Designing a minibinder against a Sphingomonas MmcQ/YjbR family protein

The surface that the binder covered on its target, a MmcQ/YjbR family DNA-binding protein from Sphingomonas, was built from helices and neighboring loops. It offered acidic side chains alongside a nonpolar patch of leucine, proline and tryptophan. All structures and binding outcomes here were computed, with no affinity measurements behind them.

Target sequence: MTDVSPVLARVRAVALLLPDVEERTQDGHSFVVGDAAFVRVRDGENGAAVVQVLDDVHHWADVAIGADTDWTLVEDRIAHSWELAAPRDLLEAGGR

Starting binder, 72 residues: SMPDRILDAGIAYLDAILAEPIISEEKYVEARRTIIQVLKAAPAHGPLNQDKVKEIMQKLYQVRERAEAAAQ

Modelled complex:
């Protein structure tokens, strides 16, 4: 179980704005679109949160979080990761 | 309602981008960042219309597809 932290709260606030997003807590703290995870929040070695998102090659990448974090960039990475993970039916108007 | 107006402004912004003959990758990144700010601003004014949020994200995806095609 991951405690609610300022980082998790900020990630949740952005992630849940996106369509069809659900929060999962079974293996850490993650957000999924459909059944695909696109952002994870983990505890780091010294208690600092680590945010992980998908990159353009669909690999998990760490986003550095610290006192001077540019949250506009983090939120942008979260939205981009959502687009990479979202099912095509959700992304395409009118569906198939 | 005011949330609907904010979301409609986001839709109009994306429609203007989609009307351009060529969309750059830089424009797509700019649009993505702008849309996040739109989505963050709207809840302060009431519940969000989820169909409009979905429409926004679908149009943003179209911008992405256009930008990727232009980069080919």
């Amino acid at each position: 179980m991951t405690d609610v932290s300022p980082v998790l709260a900020r990630v949740r606030a952005v992630a849940l704005l996106l369509p069809d997003v659900e929060e999962r807590t079974q293996d850490g703290h993650s957000f999924v679109v459909g059944d695909a995870a696109f952002v994870r929040v983990r505890d780091g070695e010294n208690g600092a949160a680590v945010v992980q998102v998908l990159d353009d090659v669909h690999h998990w990448a760490d986003v550095a979080i610290g006192a001077d974090t540019d949250w506009t960039l983090v939120e942008d990475r979260i939205a981009h990761s959502w687009e990479l993970a979202a099912p095509r039916d959700l992304l395409e108007a009118g569906g198939r | 309602s005011m949330p609907d107006r904010i979301l409609d402004a986001g839709i109009a912004y994306l429609d203007a981008i989609l009307a351009e003959p060529i969309i750059s990758e830089e424009k797509y990144v700019e649009a993505r960042r702008t849309i996040i700010q739109v989505l963050k601003a709207a809840p302060a004014h009431g519940p969000l219309n989820q169909d409009k949020v979905k429409e926004i994200m679908q149009k943003l995806y179209q911008v992405r597809e256009r930008a990727e095609a232009a980069a080919q």

The binder's second helix lay against target Leu17, Glu75, Asp76, Ala79, His80 and Glu83. Its third helix covered target Leu18, Pro19, Trp82 and the stretch from Leu90 to Glu92. Each mutant was made from the best design so far, called the current lead, and compared with it.

The first mutant combined R32Y and I36M in the second helix, and the predicted loss was large. Binder Arg32 had formed a salt bridge with target Asp76 and a hydrogen bond with His80, while binder Ile36 had rested on target Ala79. The mutant could not be placed reliably on the target. Losing the charge pair was a plausible cause, but the two replacements could not be judged separately.

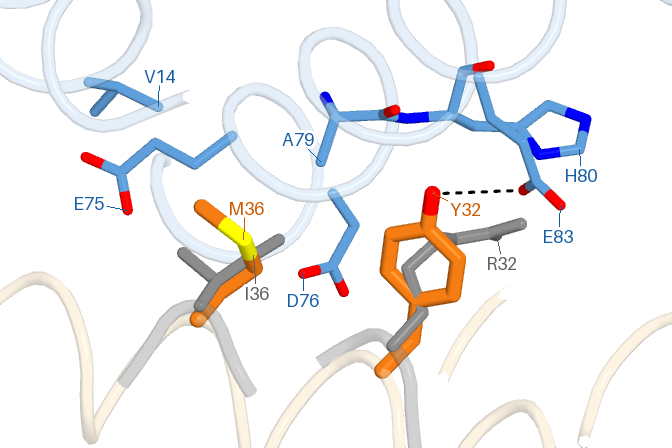
R32Y and I36M near target Asp76, Ala79 and His80, with old side chains in gray, new ones in orange and target residues in blue. Throughout, dashed lines are the polar contacts of just the one model drawn; the text goes by what most predictions agree on, which may be fewer bonds.

With R33N alone, the modelled interaction got weaker. Binder Arg33, also in the second helix, had made its own salt bridge to target Asp76. The shorter, neutral asparagine only grazed target Thr72 and Asp76, suggesting that reach and positive charge were useful here.

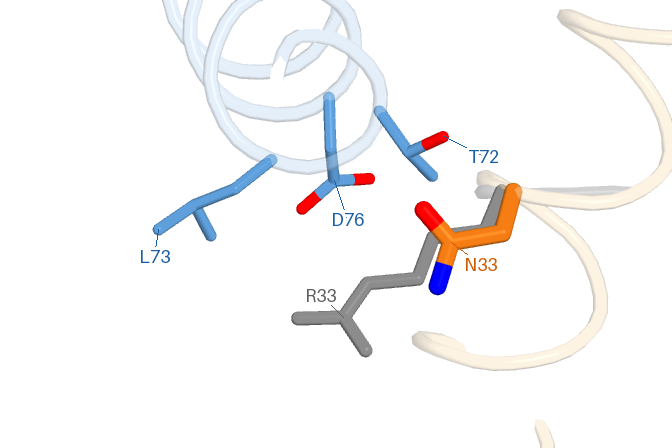
R33N beside target Thr72, Leu73 and Asp76.

K40W with Y61D was computed to be strongly unfavorable. Binder Lys40 in the second helix had paired with target Glu75, and binder Tyr61 in the third had lain against target Leu91. No dependable complex emerged. The pair exchanged a salt bridge for bulk and introduced an acid facing an already acidic target, and either could have done the harm.

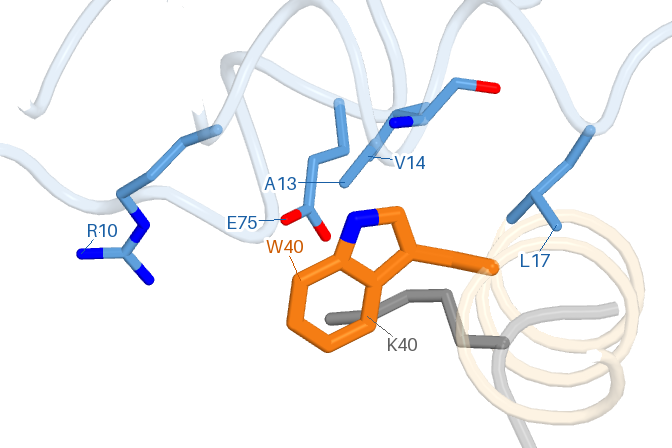
K40W, laid onto the earlier design's pose, near target Val14, Leu17 and Glu75.

The single replacement M57I, in the third helix, brought a large predicted loss. Methionine had fitted against target Leu18, Pro19 and Trp82. Isoleucine kept the latter two but missed Leu18, and a new contact between binder Lys54 and target Pro19 did not compensate. Since both side chains are nonpolar, shape probably mattered: isoleucine branches near the backbone and lacks methionine's flexible reach.

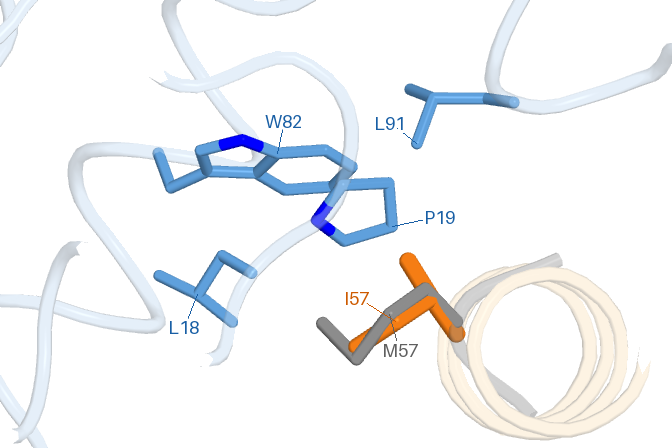
M57I among target Leu18, Pro19, Trp82 and Leu91.

The next mutant carried R32N, I36R, V53L and Q58F, and its modelled interaction was much weaker. Besides altering the binder residues facing target Asp76 and Ala79, it changed two in the third helix. Binder Val53 had touched target Pro19, and binder Gln58 had hydrogen-bonded to the target backbone at Leu90 and Glu92. The mutant's binding arrangement was uncertain, and no single replacement could be blamed.

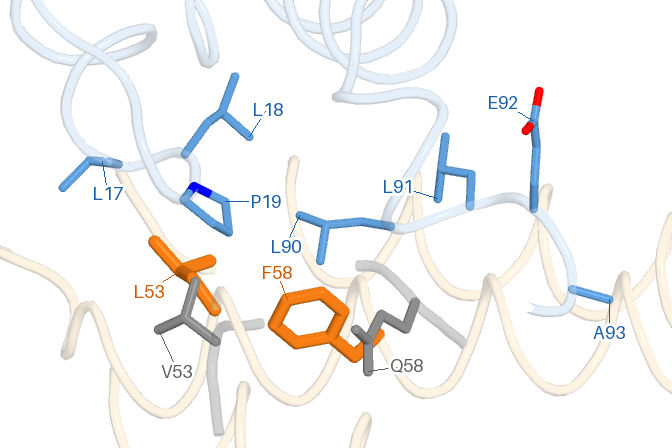
Q58F and V53L with target Pro19, Leu90, Leu91 and Glu92.

Y28F and L39Y, both in the second helix, together gave a large predicted loss. Binder Tyr28 had hydrogen-bonded to target Glu83, and binder Leu39 had met target Leu17. Phenylalanine lacks the hydroxyl for that bond, and tyrosine may have been too bulky at position 39, though there was no trustworthy pose against which to check either idea.

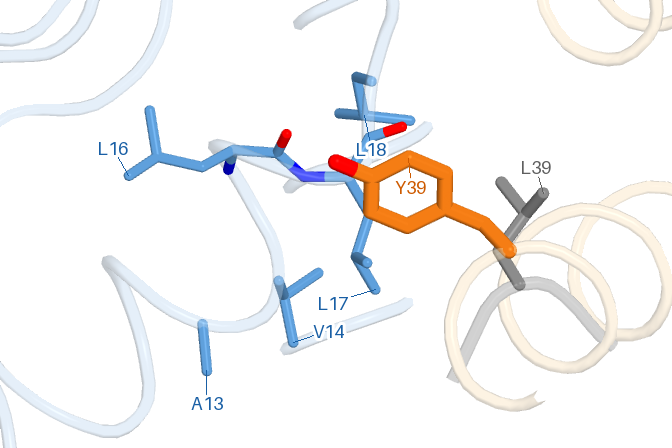
L39Y, superimposed on the earlier design's pose, near target Val14, Leu17 and Leu18.

E25M, in the second helix, made the modelled interaction stronger, and this mutant succeeded the starting design as the current lead. Neither side chain held a steady contact with the target, although binder Tyr61 now also leaned on target Glu83. Removing a negative charge may have eased the approach to an acidic surface, but no direct contact explained the gain.

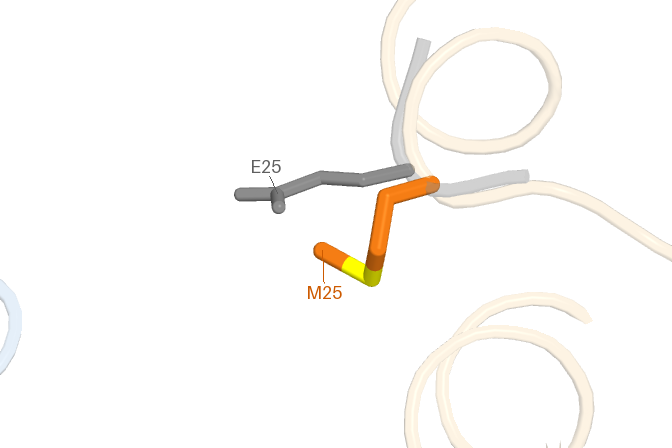
E25M, with no target residue close enough to be drawn.

Combining Y28F, R32N, R33L and Y61F was computed to be highly unfavorable. The mutant lacked both binder arginines that had paired with target Asp76, as well as the hydroxyl linking binder Tyr28 to target Glu83. Binder Tyr61, previously against target Glu83, Leu91 and Glu92, lost its hydroxyl too. No convincing placement was found, plausibly because so much polar bonding disappeared at once.

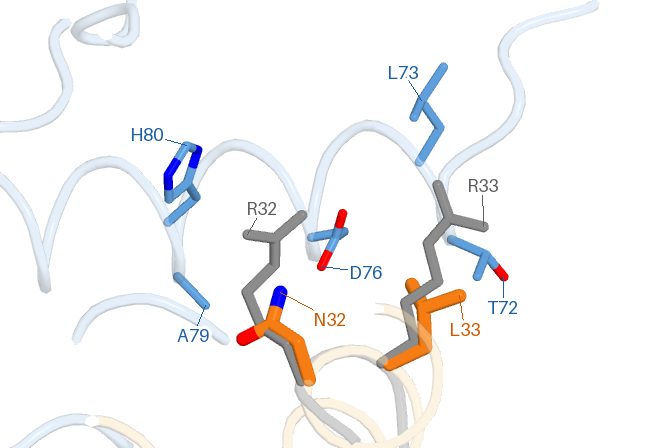
R32N and R33L, laid onto the earlier design's pose, near target Thr72, Asp76 and His80.

A9K, V29E, Q58R and R64K together produced a predicted gain, and all four were carried forward. Binder positions 9, in the first helix, and 29, in the second, had no steady target contact before or after. In the third helix, Arg58 kept the hydrogen bond to the backbone of target Leu90 but not that to Glu92. Binder Arg64 had formed a salt bridge with target Glu83, which the lysine only brushed. These contacts did not account for the improvement.

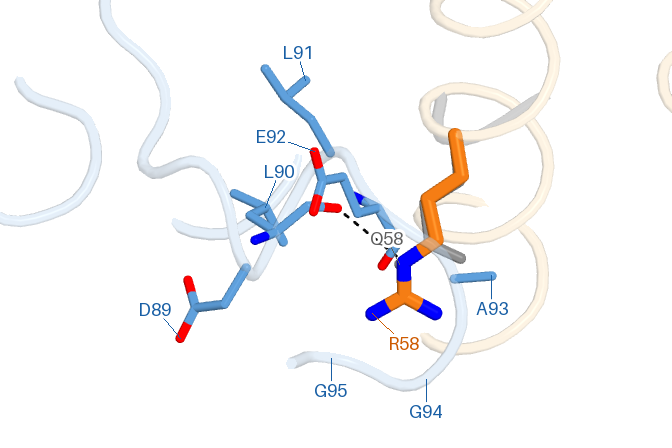
Q58R alongside target Leu90, Leu91, Glu92 and Ala93.

When R33Y was paired with L39A, the modelled interaction got much weaker. Binder Arg33 had lain against target Asp76 and binder Leu39 against target Leu17, and the mutant had no well-defined position on the target. Alanine was probably too small to cover Leu17, but the lost positive charge could also have contributed.

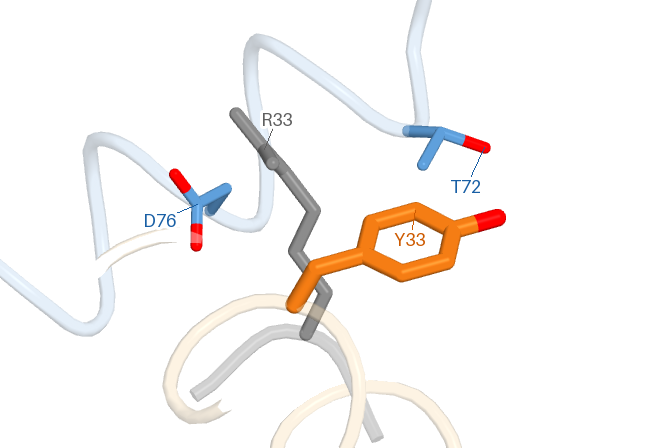
R33Y near target Thr72 and Asp76.

A mutant bearing K40N, V53L, M57F and Y61F showed a large predicted loss. Binder Asn40 made a hydrogen bond to target Glu75 in place of the salt bridge, and binder Ile36 lost touch with target Glu75 and Asp76. The other three positions kept their partners, and binder Phe61 added target Arg88 and Glu92. Touching the same residues evidently did not guarantee an equal fit, and the missing charge pair was only one possible cause.

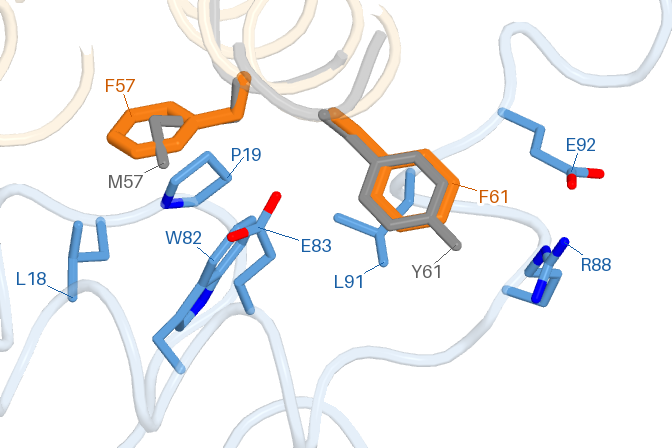
Y61F and M57F with target Leu18, Pro19, Trp82, Glu83 and Leu91.

On its own, Y61L was computed to be strongly unfavorable. Leucine still touched target Glu83 and Leu91, but contacts shifted elsewhere. Binder Lys54 and Arg58 lost their respective packing and hydrogen bond with target Leu90, while the gains included a salt bridge from binder Glu65 to target Arg88. Tyrosine's broad, hydroxyl-tipped ring may have seated the third helix in a way leucine could not.

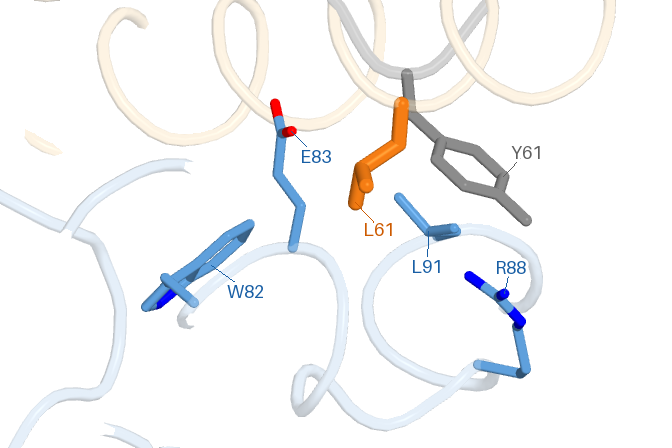
Y61L among target Trp82, Glu83, Arg88 and Leu91.

The reversal R58Q left the modelled interaction essentially unchanged, and the current lead kept its arginine. Both side chains hydrogen-bonded to the backbone of target Leu90 and rested on Leu91, with glutamine touching Ala93 instead of Glu92. A bond to backbone requires no charge, which probably explained the tolerance.

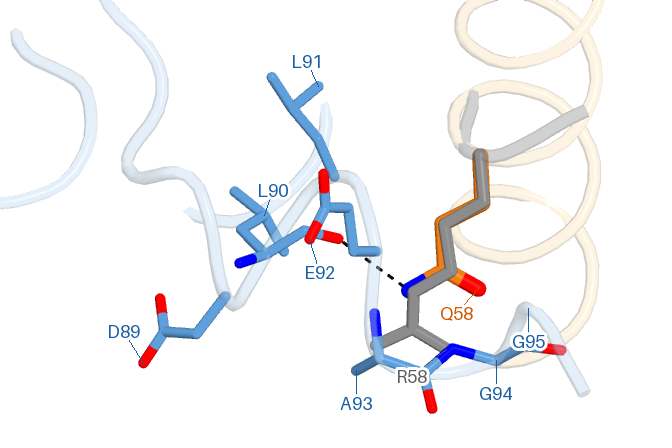
R58Q beside target Leu90, Leu91, Glu92 and Ala93.

Y61R made the modelled interaction much weaker. The arginine gained a salt bridge with target Glu83 but gave up tyrosine's packing against Leu91, and the hydrogen bond from binder Arg58 moved from the backbone of target Leu90 to Leu91. A complementary charge apparently could not substitute for the fit of tyrosine.

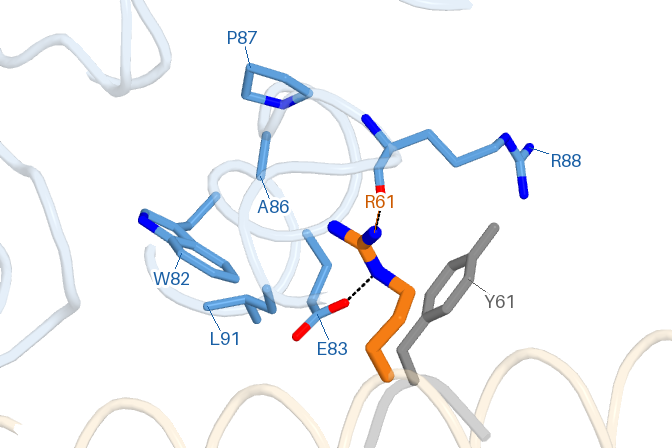
Y61R near target Trp82, Glu83, Arg88 and Leu91.

P43S with E65L was computed to be favorable, and the mutant became the current lead. Binder position 43, in the second helix, only skimmed target Leu17 as either residue. In the third helix, Glu65 had sat near the like-charged target Glu92, whereas leucine made no lasting contact, and binder Lys64 now settled against target Glu83. Relief of repulsion and removal of a helix-straining proline were both reasonable explanations, but neither was tested alone.

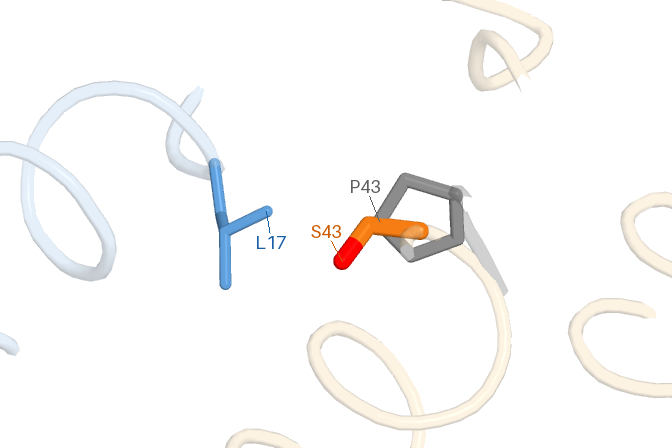
P43S next to target Leu17.

Restoring two starting residues through E29V and R58Q was computed to be about neutral, so the current lead stayed. Binder Val29 lost glutamate's faint touch on target Asp76, and binder Gln58 kept arginine's partners. Binder Arg33 regained its salt bridge to target Asp76, while binder Ile36 slipped off target Glu75 and Asp76. This hinted that the earlier four-part gain had owed more to A9K or R64K.

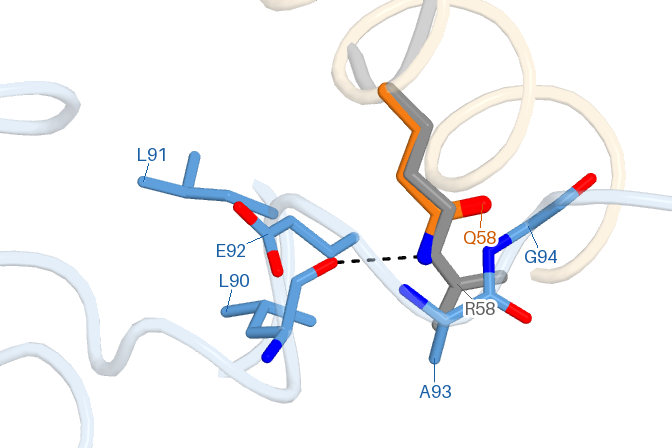
R58Q with target Leu90, Leu91 and Ala93.

R33Y together with K64E gave a predicted loss. Binder Tyr33 rested on target Thr72 instead of Asp76, although binder Arg32 picked up packing on that aspartate. Binder Lys64 had by now formed a salt bridge with target Glu83, and glutamate put a like charge there. That reversal was a likely cost, though inseparable from the loss of Arg33.

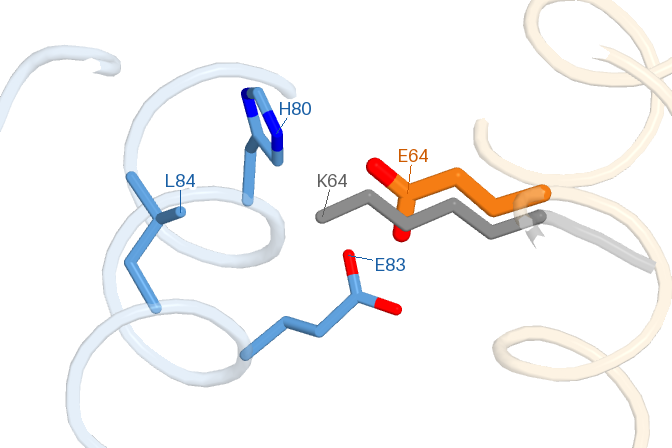
K64E facing target His80, Glu83 and Leu84.

With Y28H and Y61R, the modelled interaction became far weaker. Binder His28 preserved the hydrogen bond to target Glu83. Binder Arg61 touched target Leu91 but came close to the positively charged Arg88, and target Glu83 switched its salt bridge from binder Lys64 to binder Arg32. Since Y61R had already been costly alone, the result said little about histidine.

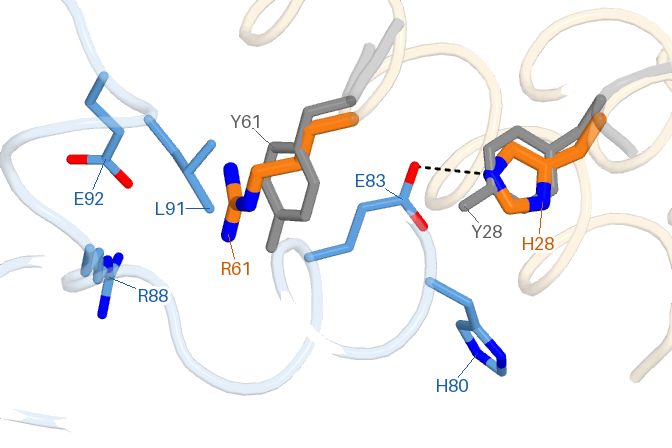
Y61R and Y28H with target His80, Glu83, Arg88 and Leu91.

The best design overall was the lead established by P43S and E65L, which also carried A9K, E25M, V29E, Q58R and R64K. It represented a large predicted gain over the start, and its interface was modelled with confidence.

Final binder sequence: SMPDRILDKGIAYLDAILAEPIISMEKYEEARRTIIQVLKAASAHGPLNQDKVKEIMRKLYQVKLRAEAAAQ

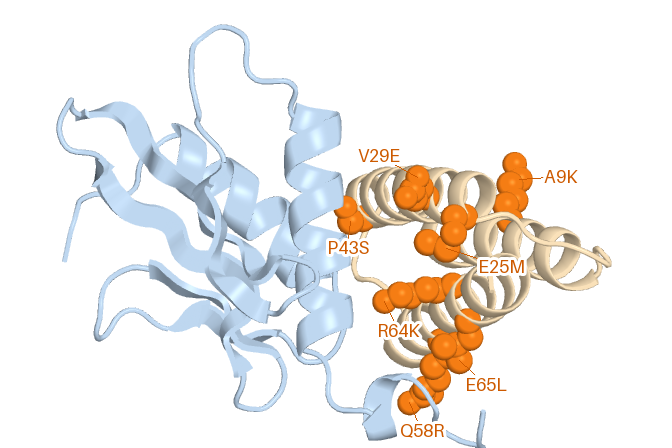
The whole final complex, with the target in pale blue, the binder in pale orange and side chains that differ from the start as orange spheres.

Against the target's acidic helix, the predictions favored long, positively charged binder side chains: Arg32 and Arg33 at target Asp76, Lys40 at target Glu75, and Lys64 at target Glu83, which also accepted a hydrogen bond from binder Tyr28. Of these, only Arg33 was tested alone.

For packing, the clearest predicted preferences were a flexible, unbranched methionine at binder position 57, against target Leu18, Pro19 and Trp82, and a tyrosine at binder position 61, against target Glu83 and Leu91. Binder Ile36, Leu39 and Val53 supplied aliphatic cover for target Ala79, Leu17 and Pro19, though they were changed only in combinations. At binder position 58, either glutamine or arginine served to bond the target backbone.

The predictions argued against stripping the binder's positive charges, placing acids near target Glu83 or possibly Glu92, and exchanging binder Met57 or Tyr61 even for other nonpolar residues. The favored designs kept these central packing residues and changed mainly positions at or beyond the edge of the interface.